# An antibody Fv against a FeoC domain protein

The starting design is an antibody Fv set against a helix and the following loop of its target, an HTH-type FeoC domain-containing transcriptional regulator from Pseudomonadota. All structures and binding changes described here come from computation, not measurement.

Target: MTPSELRDYLKQHHQASLADLAIHFNSDPQAVKAAMHTWIRKGMASETAASSGCAKGCCECKPENITVYRWLS

Starting design: VH: EVQLVESGGGLVQPGGSLRLSCAASGFTYDDPNMHWVRQAPGKGLEWVGAIISDTGGTNYADSVKGRFTISADTSKNTAYLQMNSLRAEDTAVYYCARQEFDGDDIEYFYWGQGTLVTVSS VL: DIQMTQSPSSLSASVGDRVTITCRASQVIYIYLAWYQQKPGKAPKLLIYAASNLESGVPSRFSGSGSGTDFTLTISSLQPEDFATYYCQQYYSLPWTFGQGTKVEIK

Backbone model:
């Protein structure tokens, strides 16, 4: 997947978790995260880790499950 | 030759308003982000806010949110900082900084010379 | 917001000394860190971008290293014109944040 494909998806859906993006694009979460750097540096997307989300259990606390991207435009 | 020139600084009383300009010339890249960064006398650098030229979106530091507004006039290649409800702690040299992107992961940063704003009774 | 902590706040060194300034980010910023030099009454001058890339026209005695959260600016042989204050800056995400600065004084 490309940074432009991530942009178009997030423009349409407004936000998505790293896990959801990795599943949708059939891509490694680290590759998705790296491709998102372009939009974050441009101030067009934000990256948030839900620190309060780790109270449920260890499998839901994986970085890709608690990392959320939002499109800011 | 690329150039950024800030103007509009001066002495203003608390509660007053002032508009700063950042005129750009010699640049060839489209859709830069234009940032304002300030430095109080004897202090470090503090980001004030930015306008994302691609979208027109703006973002502000909490310390100025609701009081300052960033805009741009692309026909004049100029960014503006409208400062309202000025306080003594807003006294600083105000720099504009231009962030250009070269399609890849490469960024270019350019800074103006700064313009002094003094907020004093 | 991402906090940037510089060390030391000031230092004194002699011409020819190797000078090292460190910068630590409160969150991972990958490589999106810049180093600036600022002399009194002047705008900041970009030295290093992307943690380690030397800006055009900057002397090769300046170098940067690091990734993630820990970064270093090195001046391999200090010159009289290097008397200045140095700032690190993260540009991974807004708001941009800067270190508090390191003042380098020549003995």
């Amino acid at each position: 997947m490309t940074p432009s494909e991530l942009r178009d998806y997030l423009k349409q859906h407004h936000q998505a978790s790293l896990a959801d993006l990795a599943i949708h694009f059939n891509s490694d979460p680290q590759a998705v995260k790296a491709a998102m750097h372009t939009w974050i540096r441009k101030g067009m997307a934000s990256e948030t880790a839900a620190s309060s989300g780790c109270a449920k259990g260890c499998c839901e606390c994986k970085p890709e499950n608690i990392t959320v991207y939002r499109w800011l435009s | 030759e690329v150039q950024l020139v800030e103007s509009g600084g001066g002495l203003v009383q608390p509660g007053g308003s002032l508009r700063l300009s950042c005129a750009a010339s010699g640049f060839t890249y489209d859709d830069p982000n234009m940032h304002w960064v300030r430095q109080a006398p004897g202090k470090g650098l503090e980001w004030v806010g930015a306008i994302i030229s691609d979208t027109g979106g703006t973002n502000y530091a909490d310390s100025v949110k609701g009081r300052f507004t960033i805009s741009a006039d692309t026909s004049k290649n100029t960014a503006y900082l409208q400062m309202n409800s000025l306080r003594a702690e807003d006294t600083a040299v105000y720099y504009c900084a231009r962030q250009e992107f070269d399609g890849d992961d490469i960024e270019y940063f350019y800074w103006g010379q700064g313009t002094l704003v003094t907020v004093s009774s | 917001d991402i906090q940037m902590t510089q060390s030391p706040s000031s230092l004194s060194a002699s011409v020819g000394d190797r000078v090292t300034i460190t910068c630590r980010a409160s969150q991972v910023i990958y490589i999106y860190l810049a180093w600036y030099q600022q002399k009194p009454g002047k705008a900041p001058k970009l030295l290093i971008y992307a943690a380690s890339n030397l800006e055009s026209g900057v002397p090769s005695r300046f170098s940067g290293s690091g990734s993630g959260t820990d970064f270093t600016l090195t001046i391999s042989s200090l010159q009289p014109e290097d008397f200045a204050t140095y700032y690190c800056q993260q540009y991974y995400s807004l708001p941009w944040t800067f270190g508090q600065g390191t003042k380098v004084e020549i003995k």

Numbering runs sequentially along each chain. Light Y30, Y32, Y91 and Y92 line the helix from target K33 to R41, with light Y92 also reaching target E47 and light L94 resting on target G43. Heavy E107 forms a salt bridge with target R41, heavy F101 lies against target R41 and K42, and heavy N33 hydrogen-bonds to the backbone of that lysine.

## Around target R41

The first mutant is heavy I52Y/D105W. The isoleucine grazes target K42, G43 and M44, and the aspartate grazes target R41. The pair is computed to be highly unfavorable, and no reliable pose emerges. Two large rings may be more than these margins can hold.

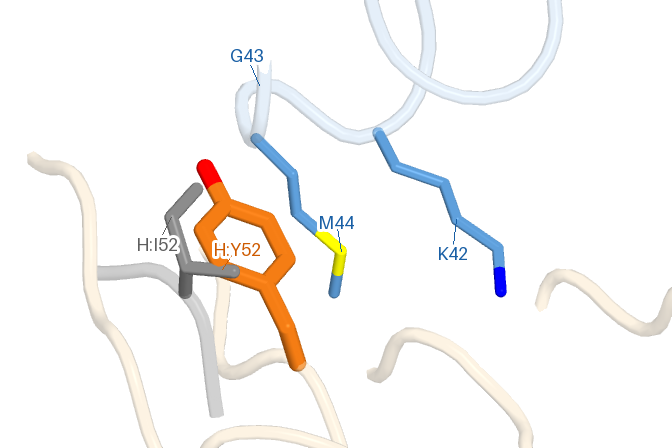
Heavy I52Y beside target K42, G43 and M44, with the old side chain gray, the new one orange and target residues blue. In every panel, a dashed line is a polar contact in that particular model; only those that persist from model to model count as bonds in the text.

Light Y32W/Y91L replaces two tyrosines that lie against target R41, the first of which also contacts and hydrogen-bonds to target H37. The mutant is predicted to weaken binding greatly and cannot be placed with confidence. Both hydroxyls are gone, and leucine lacks the flat face that suits an arginine.

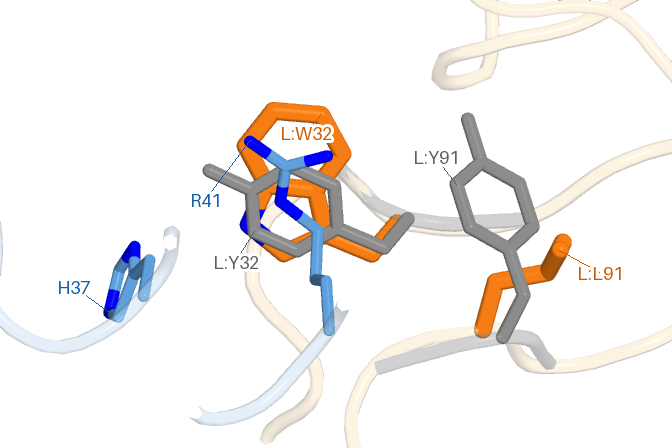
Light Y32W/Y91L on the earlier pose, with target H37 and R41.

Heavy D105W with light Y32L alters the aspartate near target R41 and the tyrosine spanning target H37 and R41. The predicted effect is strongly negative. The pose is uncertain, but losing both a ring and a negative charge near the arginine is a plausible cause.

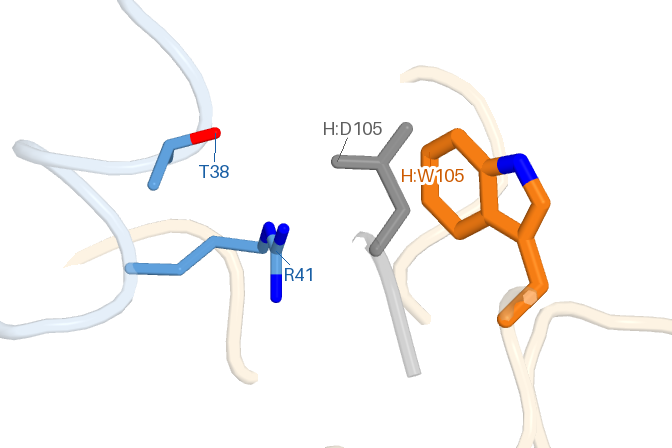
Heavy D105W on the earlier pose, with target T38 and R41.

Heavy D105M comes with light Y30R, at a tyrosine resting on target K33 and H37. This mutant is far inferior by the score and has no dependable pose. Both replacements make the binder more positive, which probably suits this basic helix poorly.

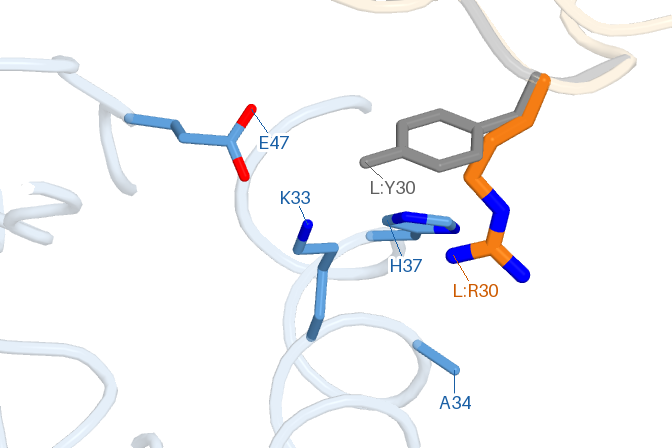
Light Y30R on the earlier pose, with target K33, A34, H37 and E47.

Heavy E107D shortens the acid that pairs with and lies against target R41, while light S93T enlarges a serine brushing target I40. Binding is predicted to weaken sharply. The salt bridge and the faint I40 contact survive, but the aspartate no longer packs against the arginine and the Fv shifts. Either replacement could drive that movement.

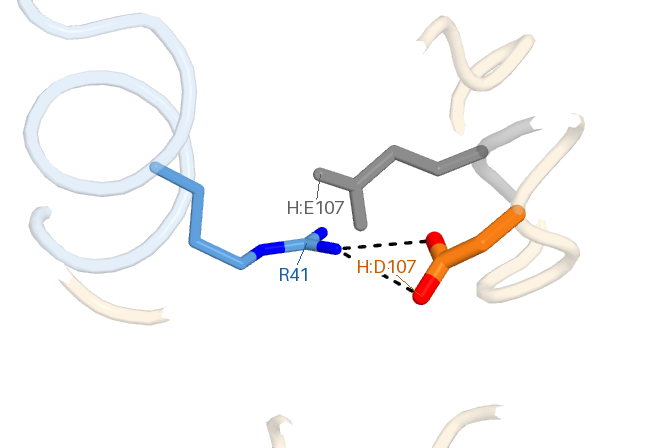
Heavy E107D with target R41.

## The first loops and the flanks of the site

Light Y30L/L94K changes the tyrosine on target K33 and H37 and the leucine on target G43. It is computed to be very unfavorable, with no trustworthy pose. The lysine may be unwelcome so close to target R41 and K42.

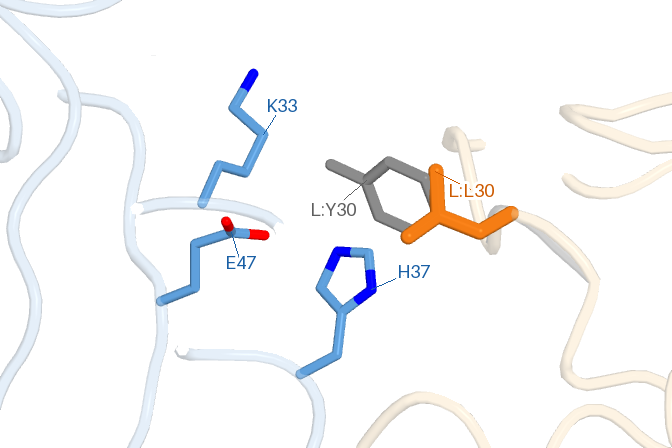
Light Y30L on the earlier pose, with target K33, H37 and E47.

Heavy Y29S and light I29V shrink residues in the first loop of each chain, neither in steady contact with the target. The predicted effect is positive, and this mutant becomes the incumbent. The new residues make no steady contact either, and light Y30 loses touch with target K33. Contacts do not explain the gain, which may come from how the loops settle.

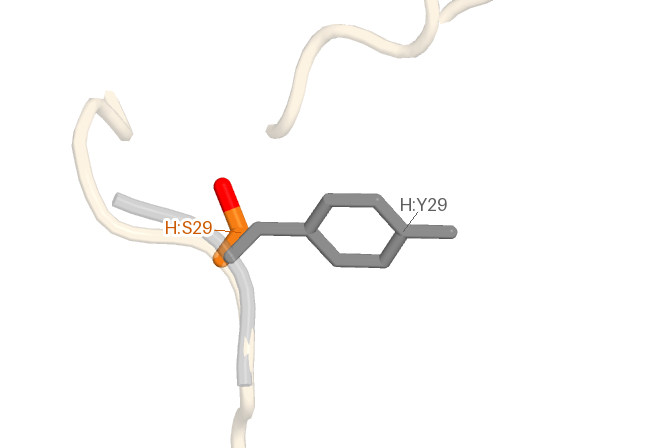
Heavy Y29S, with no target residue near enough to draw.

In the incumbent, light Y30 rests on target H37. Light Y92 covers target H37 and I40, hydrogen-bonds to target E47 and makes a backbone-to-backbone bond with target R41. Light Y30L/Y92T is predicted to weaken binding severely. Leucine still touches H37 and threonine hydrogen-bonds to it, but the other contacts of position 92 vanish. Light Y32 stops packing on target H37, and heavy F101 on target R41. New contacts, heavy D104 with target P3 and light Y91 with target R41, apparently cannot compensate.

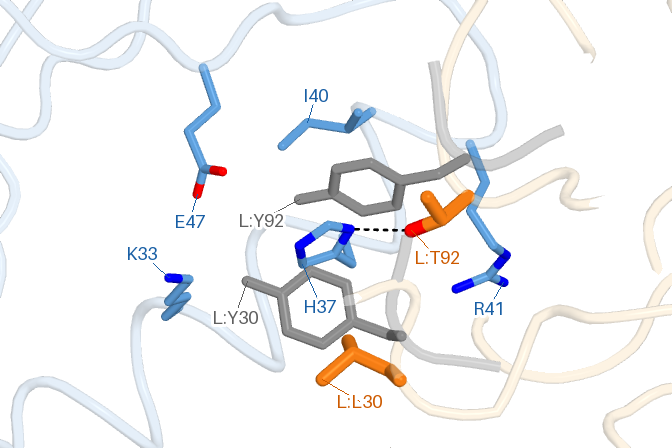
Light Y30L/Y92T with target K33, H37, I40, R41 and E47.

## The heavy loops and the aromatic patch

Heavy D104G is combined with light Y32K. The aspartate touches target T38 and makes backbone hydrogen bonds to it and to target R41, while the tyrosine covers target H37 and R41. The mutant is much inferior by the score, and its placement is unresolved. Glycine may loosen the loop, and lysine may repel the arginine.

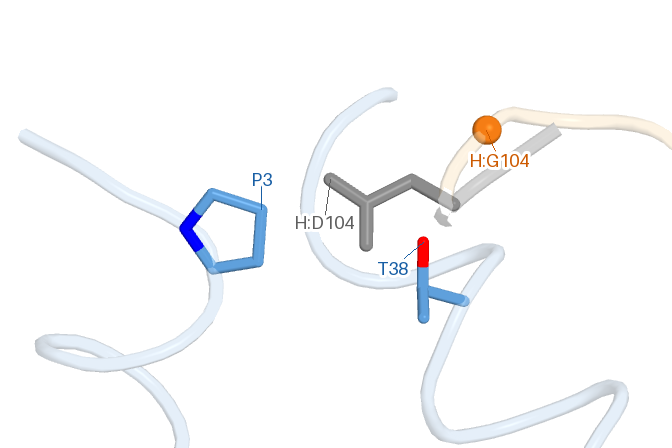
Heavy D104G on the earlier pose, with target P3 and T38.

Heavy D54E/E107D lengthens the acid on target M44 and shortens the one paired with target R41. The combination is computed to be favorable and is carried forward. Glutamate stays on M44, and aspartate keeps the salt bridge without the packing. Light Y30 regains target K33, while heavy F101 leaves target R41. Since heavy E107D also appeared in a losing mutant, its value may depend on context, and neither replacement can be credited alone.

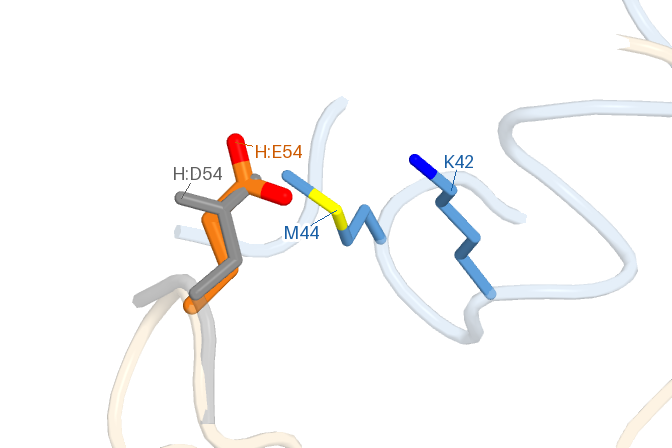
Heavy D54E with target K42 and M44.

Heavy I52L and light S93N alter residues that now rest on target G43 and skim target I40, respectively. The predicted effect is large and negative. Leucine adds target M44, and asparagine contacts target E47 and hydrogen-bonds to its backbone. However, three hydrogen bonds disappear: heavy D104 to target T38, light Y32 to target H37, and light Y92 to target R41. Gains at the edge seem to cost the fit along the helix.

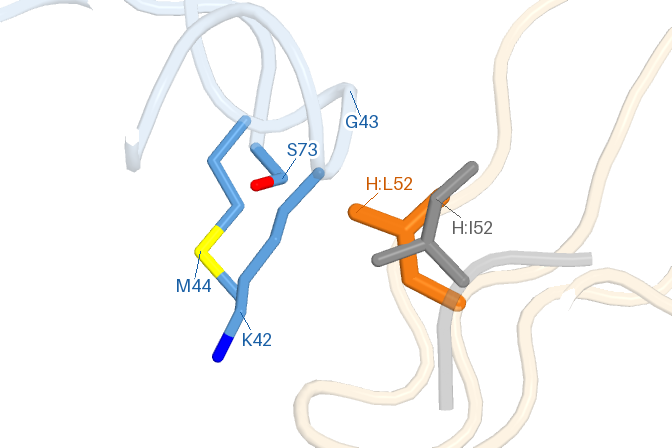
Heavy I52L with target K42, G43, M44 and S73.

Light Y32K/Y92S removes two rings that between them engage target H37, I40, R41 and E47. A major weakening of binding is predicted, and no convincing pose is found. Serine is presumably too short for that span, and lysine again brings positive charge toward R41.

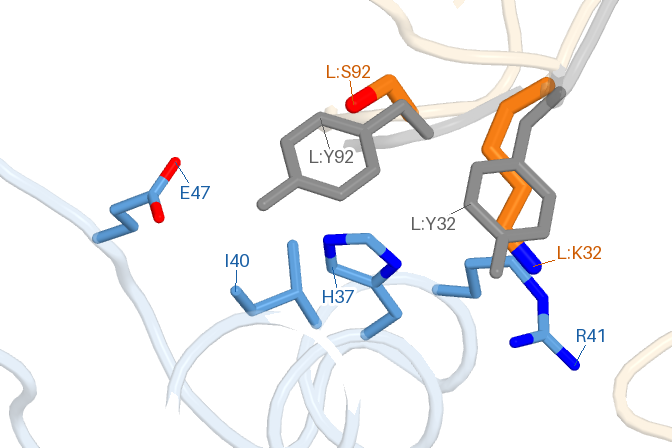
Light Y32K/Y92S on the earlier pose, with target H37, I40, R41 and E47.

Heavy F101Y adds a hydroxyl to the ring on target K42, and light Y30G removes the side chain on target K33 and H37. The result is computed to be deeply unfavorable, with the pose left in doubt. Losing the light-chain ring could suffice, so this says little about the hydroxyl.

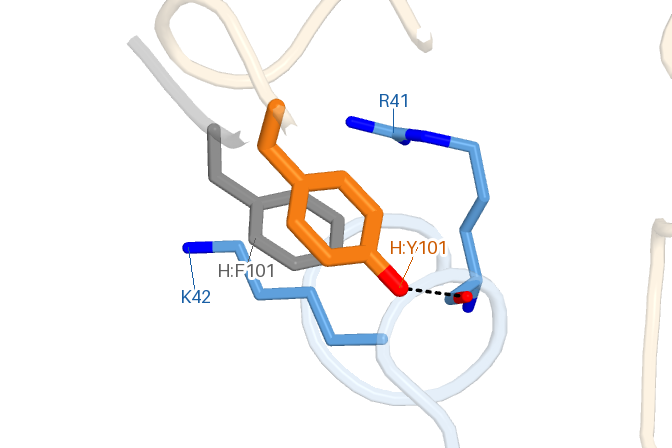
Heavy F101Y with target R41 and K42.

Light Y91N/L94K puts polar side chains where tyrosine meets target R41 and leucine meets target G43. By the score it is vastly inferior, and it settles into no clear pose. This stretch of the target probably prefers an uncharged, largely nonpolar cover.

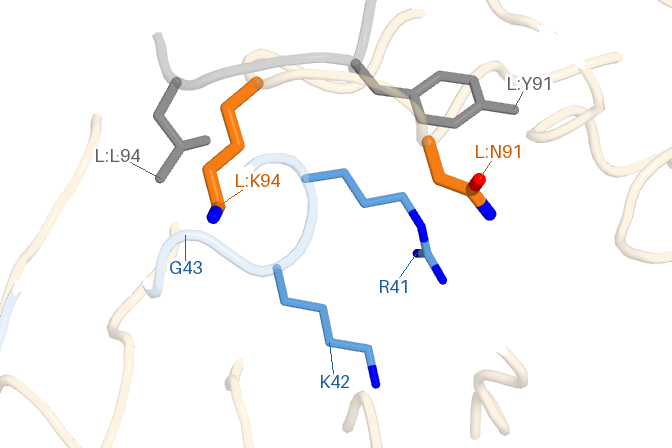
Light Y91N/L94K with target R41, K42 and G43.

## The third loops and the rim

Heavy T55S trims a threonine on target M44, and light S93N again replaces the serine skimming target I40. This mutant is predicted to weaken binding. The new serine only grazes target M44 and S73, while asparagine bonds to the backbone of target E47. The bonds from heavy D104 to target T38 and from light Y92 to target R41 are lost in both mutants carrying light S93N, which suggests that the asparagine disturbs them.

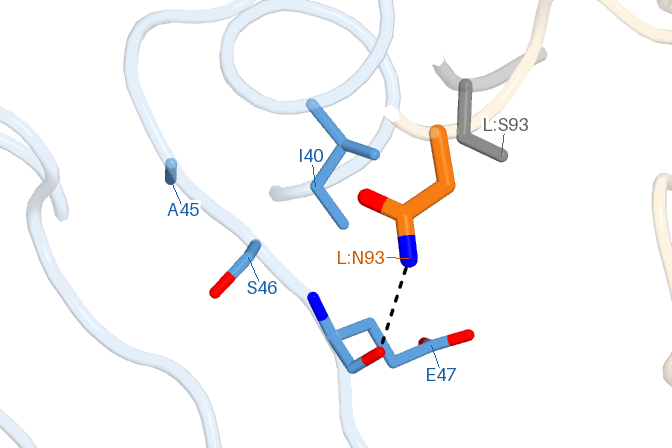
Light S93N with target I40, A45, S46 and E47.

Heavy F101I/D104E changes the ring on target K42 and the aspartate with backbone bonds to target T38 and R41. The predicted effect is negative. Isoleucine touches target R41 and K42, glutamate reaches target P3 and keeps the R41 bond, and light Y32 gains a hydrogen bond to R41. The T38 bond is lost, however, and may matter more than these additions.

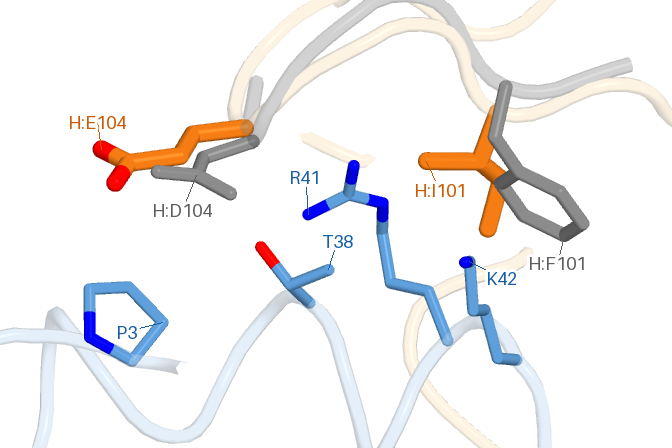
Heavy F101I/D104E with target P3, T38, R41 and K42.

## What the target asks of a binder

The best design carries heavy Y29S/D54E/E107D and light I29V. It is far superior to the start by the score, and its interface is modelled with moderate confidence.

Best design: VH: EVQLVESGGGLVQPGGSLRLSCAASGFTSDDPNMHWVRQAPGKGLEWVGAIISETGGTNYADSVKGRFTISADTSKNTAYLQMNSLRAEDTAVYYCARQEFDGDDIDYFYWGQGTLVTVSS VL: DIQMTQSPSSLSASVGDRVTITCRASQVVYIYLAWYQQKPGKAPKLLIYAASNLESGVPSRFSGSGSGTDFTLTISSLQPEDFATYYCQQYYSLPWTFGQGTKVEIK

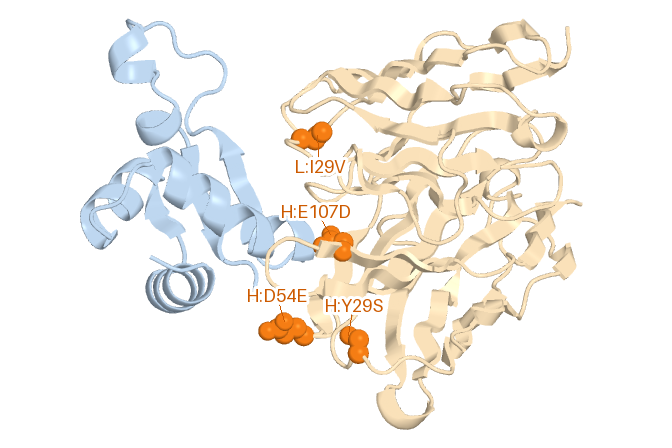
The final complex, with the target pale blue, the binder pale orange and side chains that differ from the start as orange spheres.

Every mutant carries two replacements, so preferences at single positions are inferences. The predictions favor tyrosines at light 30, 32, 91 and 92, offering rings and hydrogen bonds to the target surface formed by K33, H37, I40, R41 and E47. They favor an acid at heavy 107 for target R41, aspartate at heavy 104 with its backbone bonds to target T38 and R41, and phenylalanine at heavy 101 against target K42, whose backbone bonds to heavy N33.

Over the target loop, the favored design keeps aliphatic heavy I52 and light L94 on G43, with heavy E54 and T55 on M44. The predictions argue against added positive charge, stripped aromatic rings, bulky hydrophobic residues at heavy 105, and larger side chains at light 93, especially where a new rim contact costs hydrogen bonds along the helix.